# Substitutions in a minibinder against a DUF4124 protein

The target was a DUF4124 domain-containing protein from Gammaproteobacteria.

Target sequence: MARALLLLALCWIELSTVQAQSIYYRYPGPDGTVVIDDSVPPDAVPRGYDIIRLDGSVVKTVAPQLSEAERKARELELGIEEARAAADAKTRKWDESLLLRYSNVQDIDVAKKRALNDIKVRISILKSNLSVIKQQVYSNQAEAAELERRGLAVPSELTNTLASLRRELTTTEQHIRSRQEELEQVANNYERDKSRFADLQEQVDVRRHYYSNPKK

Starting binder: MNKQEELFFENLGKHMFEQAKDLDGPREDLEELVELQFKYFFEMQVEQLKKIKKEKGISEEELQEKIEKLRKRARKIFEEKFEETWEKLEKERG

Co-folded model of the target and the binder:
Amino acid sequence: MARALLLLALCWIELSTVQAQSIYYRYPGPDGTVVIDDSVPPDAVPRGYDIIRLDGSVVKTVAPQLSEAERKARELELGIEEARAAADAKTRKWDESLLLRYSNVQDIDVAKKRALNDIKVRISILKSNLSVIKQQVYSNQAEAAELERRGLAVPSELTNTLASLRRELTTTEQHIRSRQEELEQVANNYERDKSRFADLQEQVDVRRHYYSNPKK
Amino acid sequence: MNKQEELFFENLGKHMFEQAKDLDGPREDLEELVELQFKYFFEMQVEQLKKIKKEKGISEEELQEKIEKLRKRARKIFEEKFEETWEKLEKERG
């Protein structure tokens, strides 16, 4: 009983006939006349075509293909536009950031002074440590040289200590160079920000003066 | 204070004085500078103590004792260096 009902239910799933809608292609012929056909010849595809219904309504328009030179020129043009838009967005974000952070040029000078002092302090600590490492190297080298002068073997402990100190020397010198580069970069970044902020502040002052004096 | 510490703080004092000469400001400006120097010195020394703990297997309790002893001793030394540097600045400004 249940199996017979399932078979009858499956017989209800007859596919409805789907009426095909006729699709036509409208394209320019070789002499510029309009051709309507049930397909587009391969040699007509580059000129573009419309996909239409029997009543002439447009389903889709396929644009003409560009030549390779035209494609490359368009790609270059789009790339330049994207780069300009990105640069403009970056500049506007930078300007908004400056106006949010600072009220005047002196605020930038104070921020610069604080940032540079922080880095200078870090350099002073590293240089003081470097002086100690250099003295330790000198003392251990002098001990090794005295042993050699006496015809005695230099202990491996002393040579290992010297190797370790020389690695510390090199590492500390690298840290100092990195901080000196950072000092220069930070100084330059603040001067660039200060210059841009001064320009923005001048633009605001010009607008404020213009609107506050609408009559001659 | 051992010879290495004497050399370190002698050189640090020279750098502190050179930085302070460029400030040309009130005593509070030197106080801020010296506090920054203490901060970075202390951080560097704590990192060294942590390396020694890892290498020689000292306990966390022993590490914390060494850190606190370092803090107290370094604070005293930096206060002395601050006063010395301020006195030199005043003498040169007069």
């Amino acid at each position: 009983m249940a199996r017979a009902l399932l078979l009858l239910a499956l017989c209800w799933i007859e596919l409805s006939t789907v009426q095909a809608q006729s699709i036509y292609y409208r394209y320019p012929g070789p002499d510029g006349t309009v051709v309507i056909d049930d397909s587009v010849p391969p040699d007509a595809v580059p000129r573009g075509y419309d996909i239409i219904r029997l009543d002439g309504s447009v389903v889709k328009t396929v644009a003409p293909q560009l030549s390779e030179a035209e494609r490359k020129a368009r790609e270059l043009e789009l790339g330049i536009e994207e780069a300009r838009a990105a640069a403009d967005a970056k500049t506007r974000k930078w300007d908004e950031s400056l106006l949010l952070r600072y009220s005047n040029v002196q605020d930038i000078d104070v921020a610069k002074k604080r940032a540079l002092n922080d880095i200078k302090v870090r350099i002073s600590i590293l240089k003081s440590n470097l002086s100690v490492i250099k003295q330790q190297v000198y003392s251990n080298q002098a001990e090794a040289a005295e042993l050699e002068r006496r015809g005695l073997a230099v202990p491996s402990e002393l040579t290992n200590t010297l190797a370790s100190l020389r690695r510390e020397l090199t590492t500390t010198e690298q840290h100092i160079r990195s901080r000196q580069e950072e000092l220069e970069q930070v100084a330059n970044n603040y001067e660039r920000d200060k210059s841009r902020f001064a320009d923005l502040q001048e633009q605001v002052d010009v607008r404020r003066h213009y609107y506050s004096n609408p009559k001659k | 204070m051992n010879k290495q510490e004497e050399l370190f703080f002698e050189n640090l004092g020279k750098h502190m004085f050179e930085q302070a000469k460029d400030l040309d400001g009130p005593r509070e400006d030197l106080e801020e500078l010296v506090e920054l120097q203490f901060k970075y010195f202390f951080e560097m020394q704590v990192e060294q103590l942590k390396k020694i703990k890892k290498e020689k297997g000292i306990s966390e309790e022993e590490l914390q004792e060494k850190i606190e002893k370092l803090r107290k001793r370094a604070r005293k030394i930096f206060e002395e260096k601050f006063e010395e540097t301020w006195e030199k600045l005043e003498k040169e400004r007069g």

All structures and outcomes were computed rather than measured, with each effect judged by comparing predicted interfaces.

## L36→M + Y40→N

On the binder's second helix, L36 rested against target V121, while Y40 hydrogen-bonded to target D118 and touched V121 and R122. The pair of substitutions gave a predicted gain and became the baseline.

The flexible M36 reached target N117 and D118 as well as V121. N40 hydrogen-bonded to both D118 and R122, and binder E32 formed a salt bridge with target R114. A small amide plausibly suits this charged patch, although neither substitution was tested alone.

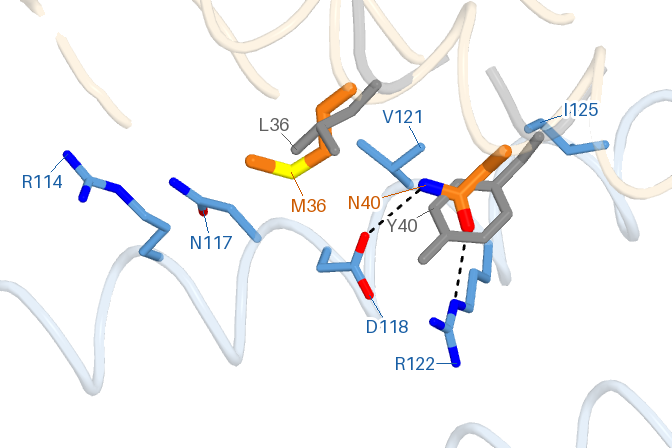
L36→M + Y40→N near target R114, N117, D118, V121 and R122, with old side chains gray, new ones orange and target residues blue. Here and below, any dashes link polar atoms that lie close in one sampled model; the text goes by what most predictions agree on, which may be fewer bonds.

## E6→K

E6, on the binder's first helix, had no lasting contact with the target. Reversing its charge produced a large predicted loss. The variant could not be placed reliably on the target, a result the contacts did not explain.

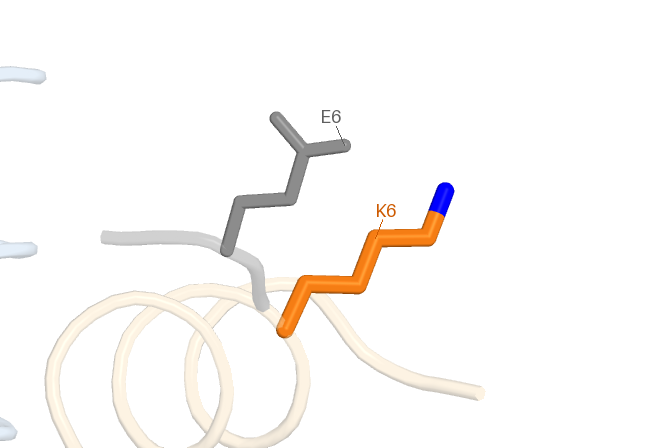
E6→K laid onto the baseline pose, with no target residue close enough to draw.

## L7→F + L23→F

In the first helix, binder L7 packed against target V132 and Q135, whereas L23 only grazed K113 and N117. With phenylalanine at both positions, the variant scored far below the baseline. Its placement was uncertain. Rigid rings may fit poorly where leucines sat, but either could have been responsible.

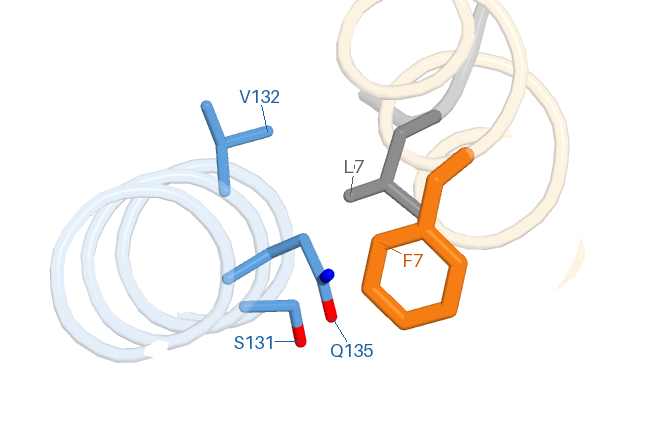
L7→F beside target S131, V132 and Q135.

## Q4→W

Near the start of the binder, Q4 touched target V132 and Q136 and hydrogen-bonded to the latter. Tryptophan was predicted to destabilize the complex severely, and no dependable binding arrangement emerged. The bulky indole probably could not reproduce the glutamine's fit and hydrogen bond.

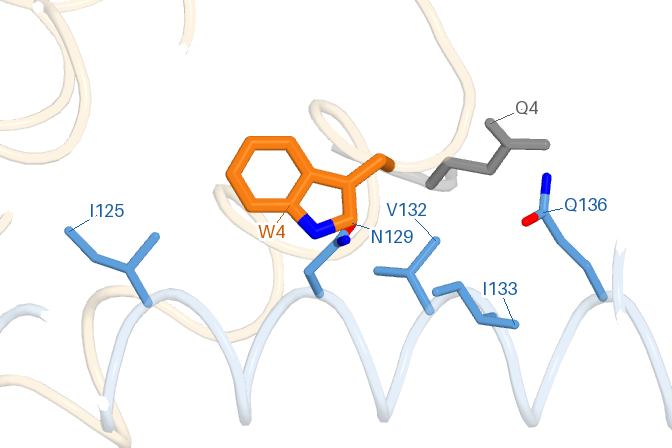
Q4→W laid onto the baseline pose, near target N129, V132 and Q136.

## L7→H + L23→I

This variant again replaced binder L7, which lay against target V132 and Q135, and L23, at the fringe near K113 and N117. The predicted effect was strongly negative, leaving the binder's position unresolved. Histidine may match the valine less well than leucine does, and β-branched isoleucine is less favorable in helices, but their effects could not be separated.

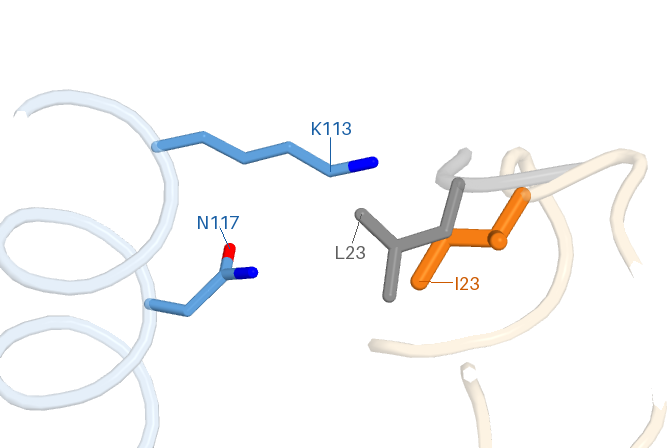
L23→I laid onto the baseline pose, near target K113 and N117.

## N11→R

Binder N11 sat against target S128, midway along the first helix. Arginine left the modelled interaction essentially unchanged and was not kept. It touched S131 in addition to S128, while binder Q19 lost contact with target K120. The longer reach apparently brought no net benefit.

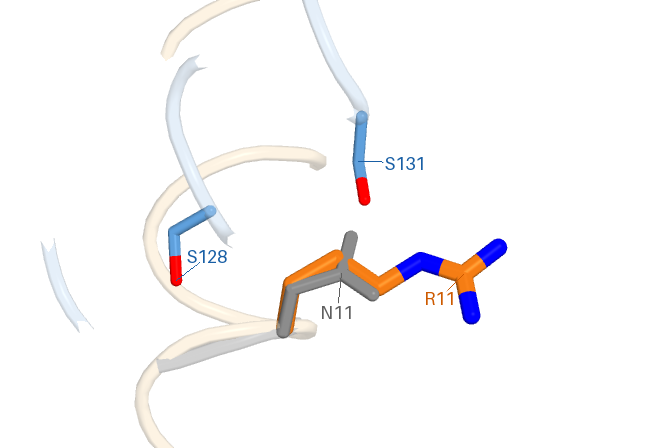
N11→R beside target S128 and S131.

## F8→P + N11→Q

The ring of binder F8 covered target I125, S128 and N129, with N11 alongside at S128. The variant fell far below the baseline in predicted strength and had no trustworthy pose. Proline removes the ring and disrupts helical hydrogen bonding, making it the likelier cause, though glutamine was not tested separately.

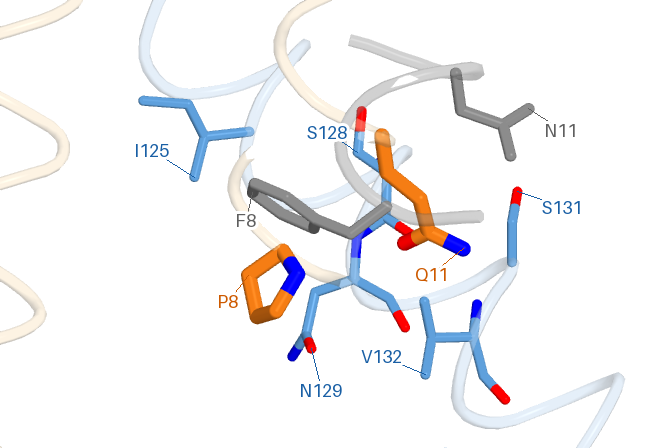
F8→P + N11→Q laid onto the baseline pose, near target I125, S128, N129 and S131.

## F8→M + L33→I

Here the loss of binder F8's ring, which lay on target I125, S128 and N129, was combined with a substitution at L33, a second-helix residue that just brushed V121. A large predicted loss followed.

The binder adopted a different pose, in which I33 touched target V121 and S124 but M8 found no steady partner. Hydrophobicity alone may be insufficient at position 8, although I33 could also have driven the rearrangement.

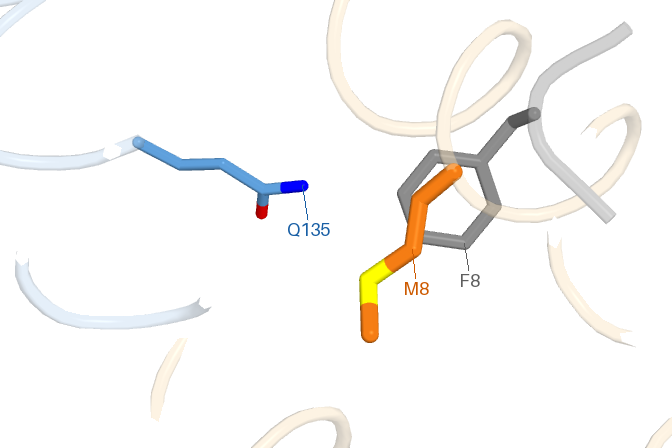
F8→M near target Q135, with the old binder laid onto the new pose.

## N40→L

Binder N40 hydrogen-bonded to target D118 and R122 and also touched V121. With leucine, the modelled interaction became much weaker.

L40 contacted only target I125. Leucine is close to asparagine in size, but its side chain cannot form hydrogen bonds. Since the original tyrosine had also bonded to D118, polar contact seems to matter at this position.

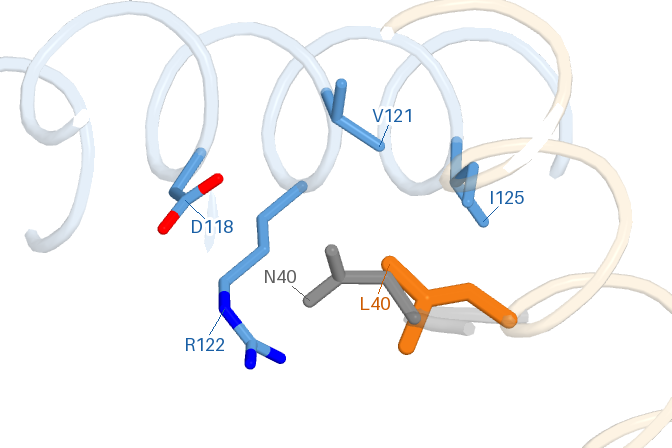
N40→L among target D118, V121, R122 and I125.

## Q37→Y

Q37, on the binder's second helix, packed against target V121. Tyrosine was predicted to stabilize the complex, and this variant became the baseline, retaining M36 and N40.

Y37 kept the V121 contact and extended to target S124, with which it formed a hydrogen bond. A ring tipped with a hydroxyl seems well matched to a valine beside a serine. Elsewhere, binder M36 left V121, and Q19 traded its contact with target K120 for a hydrogen bond to the N117 backbone.

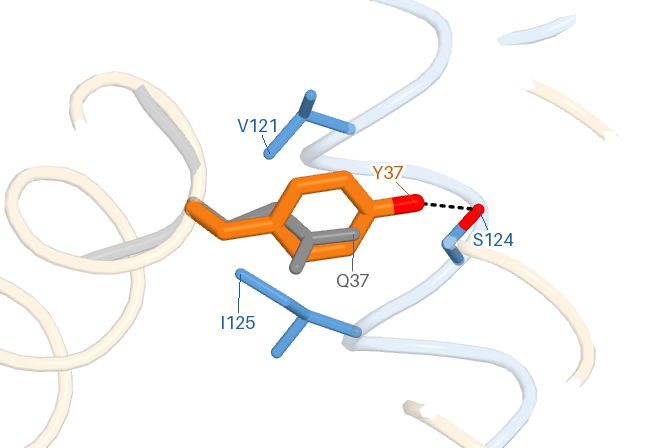
Q37→Y beside target V121, S124 and I125.

## L7→E + E32→K

Binder L7 lay against target V132 and Q135, and E32, on the second helix, was salt-bridged to R114. Together, the substitutions had a negative predicted effect.

E7 kept the same neighbors, but K32 made no steady contact, and binder M36 moved from target R114 to V121. Binder N11 gained a hydrogen bond to target S131 while Q19 lost its bond to N117. Either a carboxylate against valine or a positive charge near arginine could account for the loss.

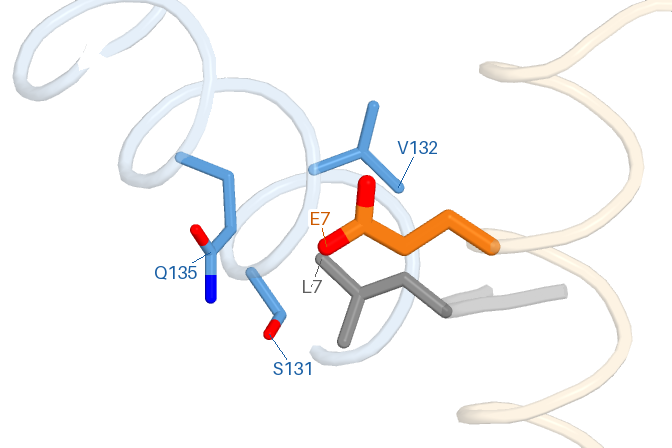
L7→E beside target S131, V132 and Q135.

## Q19→L + E32→A

Binder Q19, on the first helix, hydrogen-bonded to the target's N117 backbone, and E32 paired with R114. The variant scored about level with the baseline, which was retained.

Both polar interactions disappeared. L19 instead leaned on target K120, binder M36 and Y37 gained contacts with V121 and I125 respectively, and binder H15 left S124. The salt bridge thus appeared dispensable here, perhaps because new packing compensated.

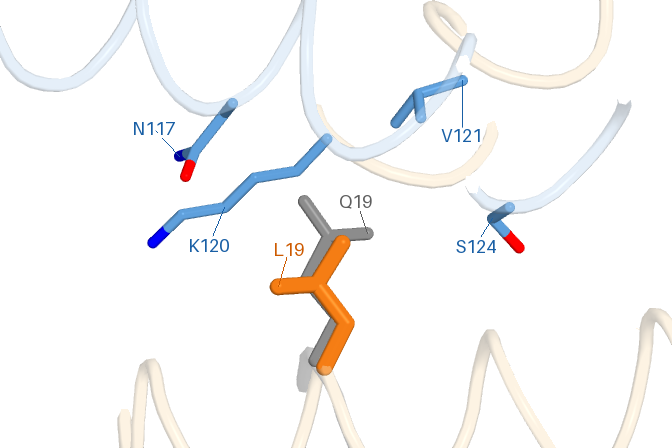
Q19→L near target N117, K120, V121 and S124.

## F8→K + D29→Q

Binder F8 packed against target I125, S128 and N129, while D29, on the second helix, had only marginal contact with K113. The predicted loss was large.

K8 retained just a backbone hydrogen bond to target S128, and Q29 had no stable partner. Binder H15 and Q19 lost their contacts with target K127 and N117. New contacts, including a salt bridge from binder K39 to target D118, did not make up the difference. The missing ring was a plausible cause, though D29→Q may have contributed.

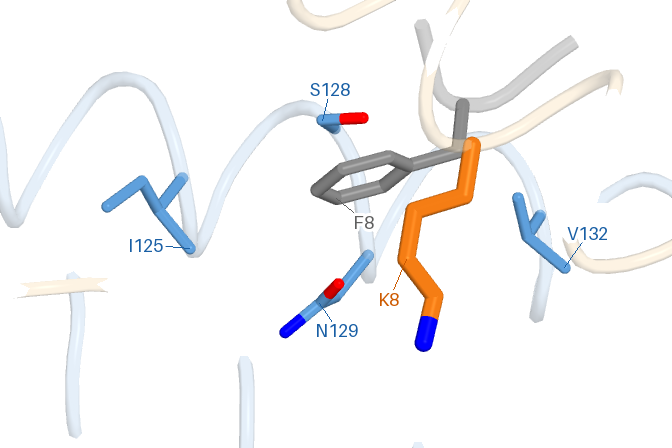
F8→K near target I125, S128, N129 and V132.

## N11→D + E32→M

Binder N11 touched target S128, and E32 formed the salt bridge to R114. Replacing both made the modelled interaction far weaker.

The pose shifted, and neither new residue engaged the target consistently. Because arginine at 11 and alanine at 32 had appeared in neutral variants, neither original side chain seemed essential. Aspartate's charge or low helix propensity might have been the problem, but this remained untested.

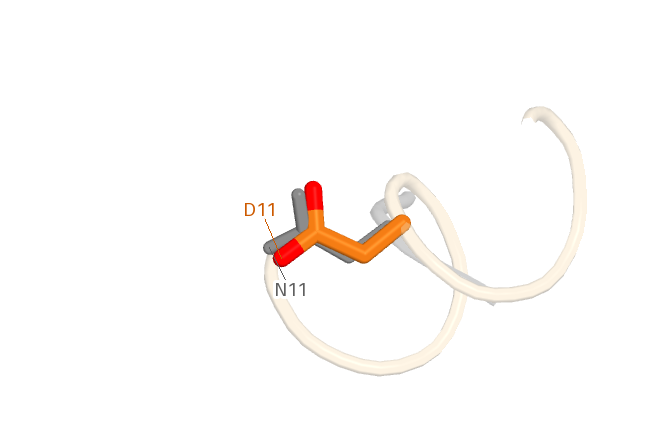
N11→D with the old binder laid onto the new pose and no target residue close enough to draw.

## F8→P + D29→Q

The substitutions removed binder F8 from target I125, S128 and N129, and D29 from the vicinity of K113. They were predicted to destabilize the complex greatly.

P8 scarcely reached target S128, and Q29 held no lasting contact. Although the second helix gained some packing, binder Q4, L7 and H15 lost contact with target V132, Q135 and K127 respectively. This pattern suggested that proline had disturbed the first helix.

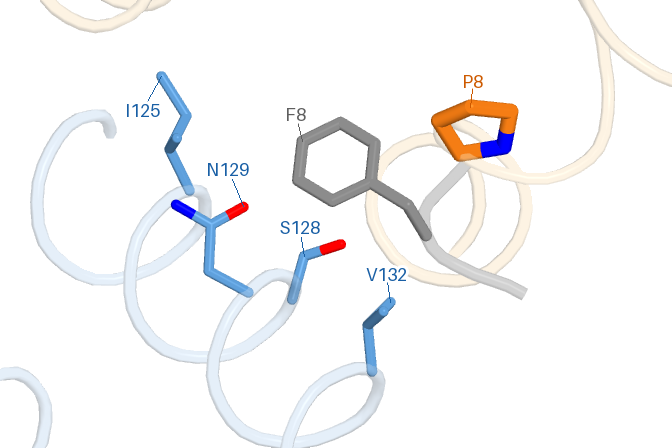
F8→P near target I125, S128, N129 and V132.

## The final design and the target's preferences

The best design carried L36→M + Q37→Y + Y40→N. It scored far above the starting binder, with a confidently predicted interface.

Final binder: MNKQEELFFENLGKHMFEQAKDLDGPREDLEELVEMYFKNFFEMQVEQLKKIKKEKGISEEELQEKIEKLRKRARKIFEEKFEETWEKLEKERG

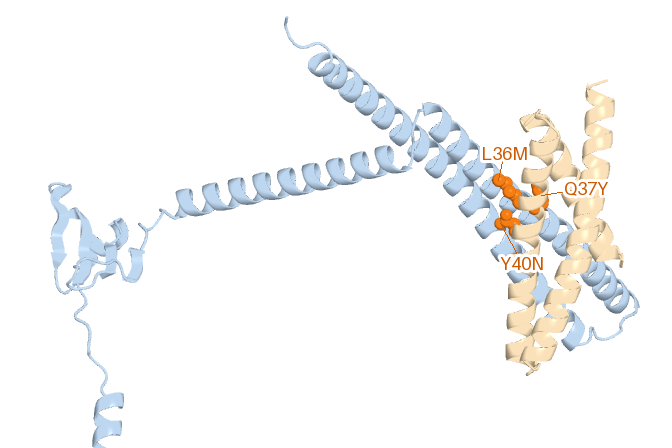
The final complex, with the target pale blue, the binder pale orange and the substituted side chains as orange spheres.

The predictions favored a binder that combined packing with hydrogen bonding along the target's helical surface from R114 to Q136. On the binder's second helix, this meant tyrosine at 37 against target V121 and S124, and a hydrogen-bonding residue such as asparagine at 40, facing D118 and R122. Methionine at 36 accompanied a gain but was never isolated.

On the first helix, the predictions favored keeping Q4 for target Q136, L7 against V132, and the F8 ring over I125, S128 and N129, although the evidence for L7 and F8 came only from paired substitutions. Binder L12, H15 and M44 added packing around target S124 to S128 but were not varied. Positions 11, 19 and 32 tolerated some replacements without predicted benefit.

The choices to avoid, according to the predictions, were tryptophan at 4, lysine at 6, leucine at 40 and, less certainly, proline or other non-aromatic residues at 8.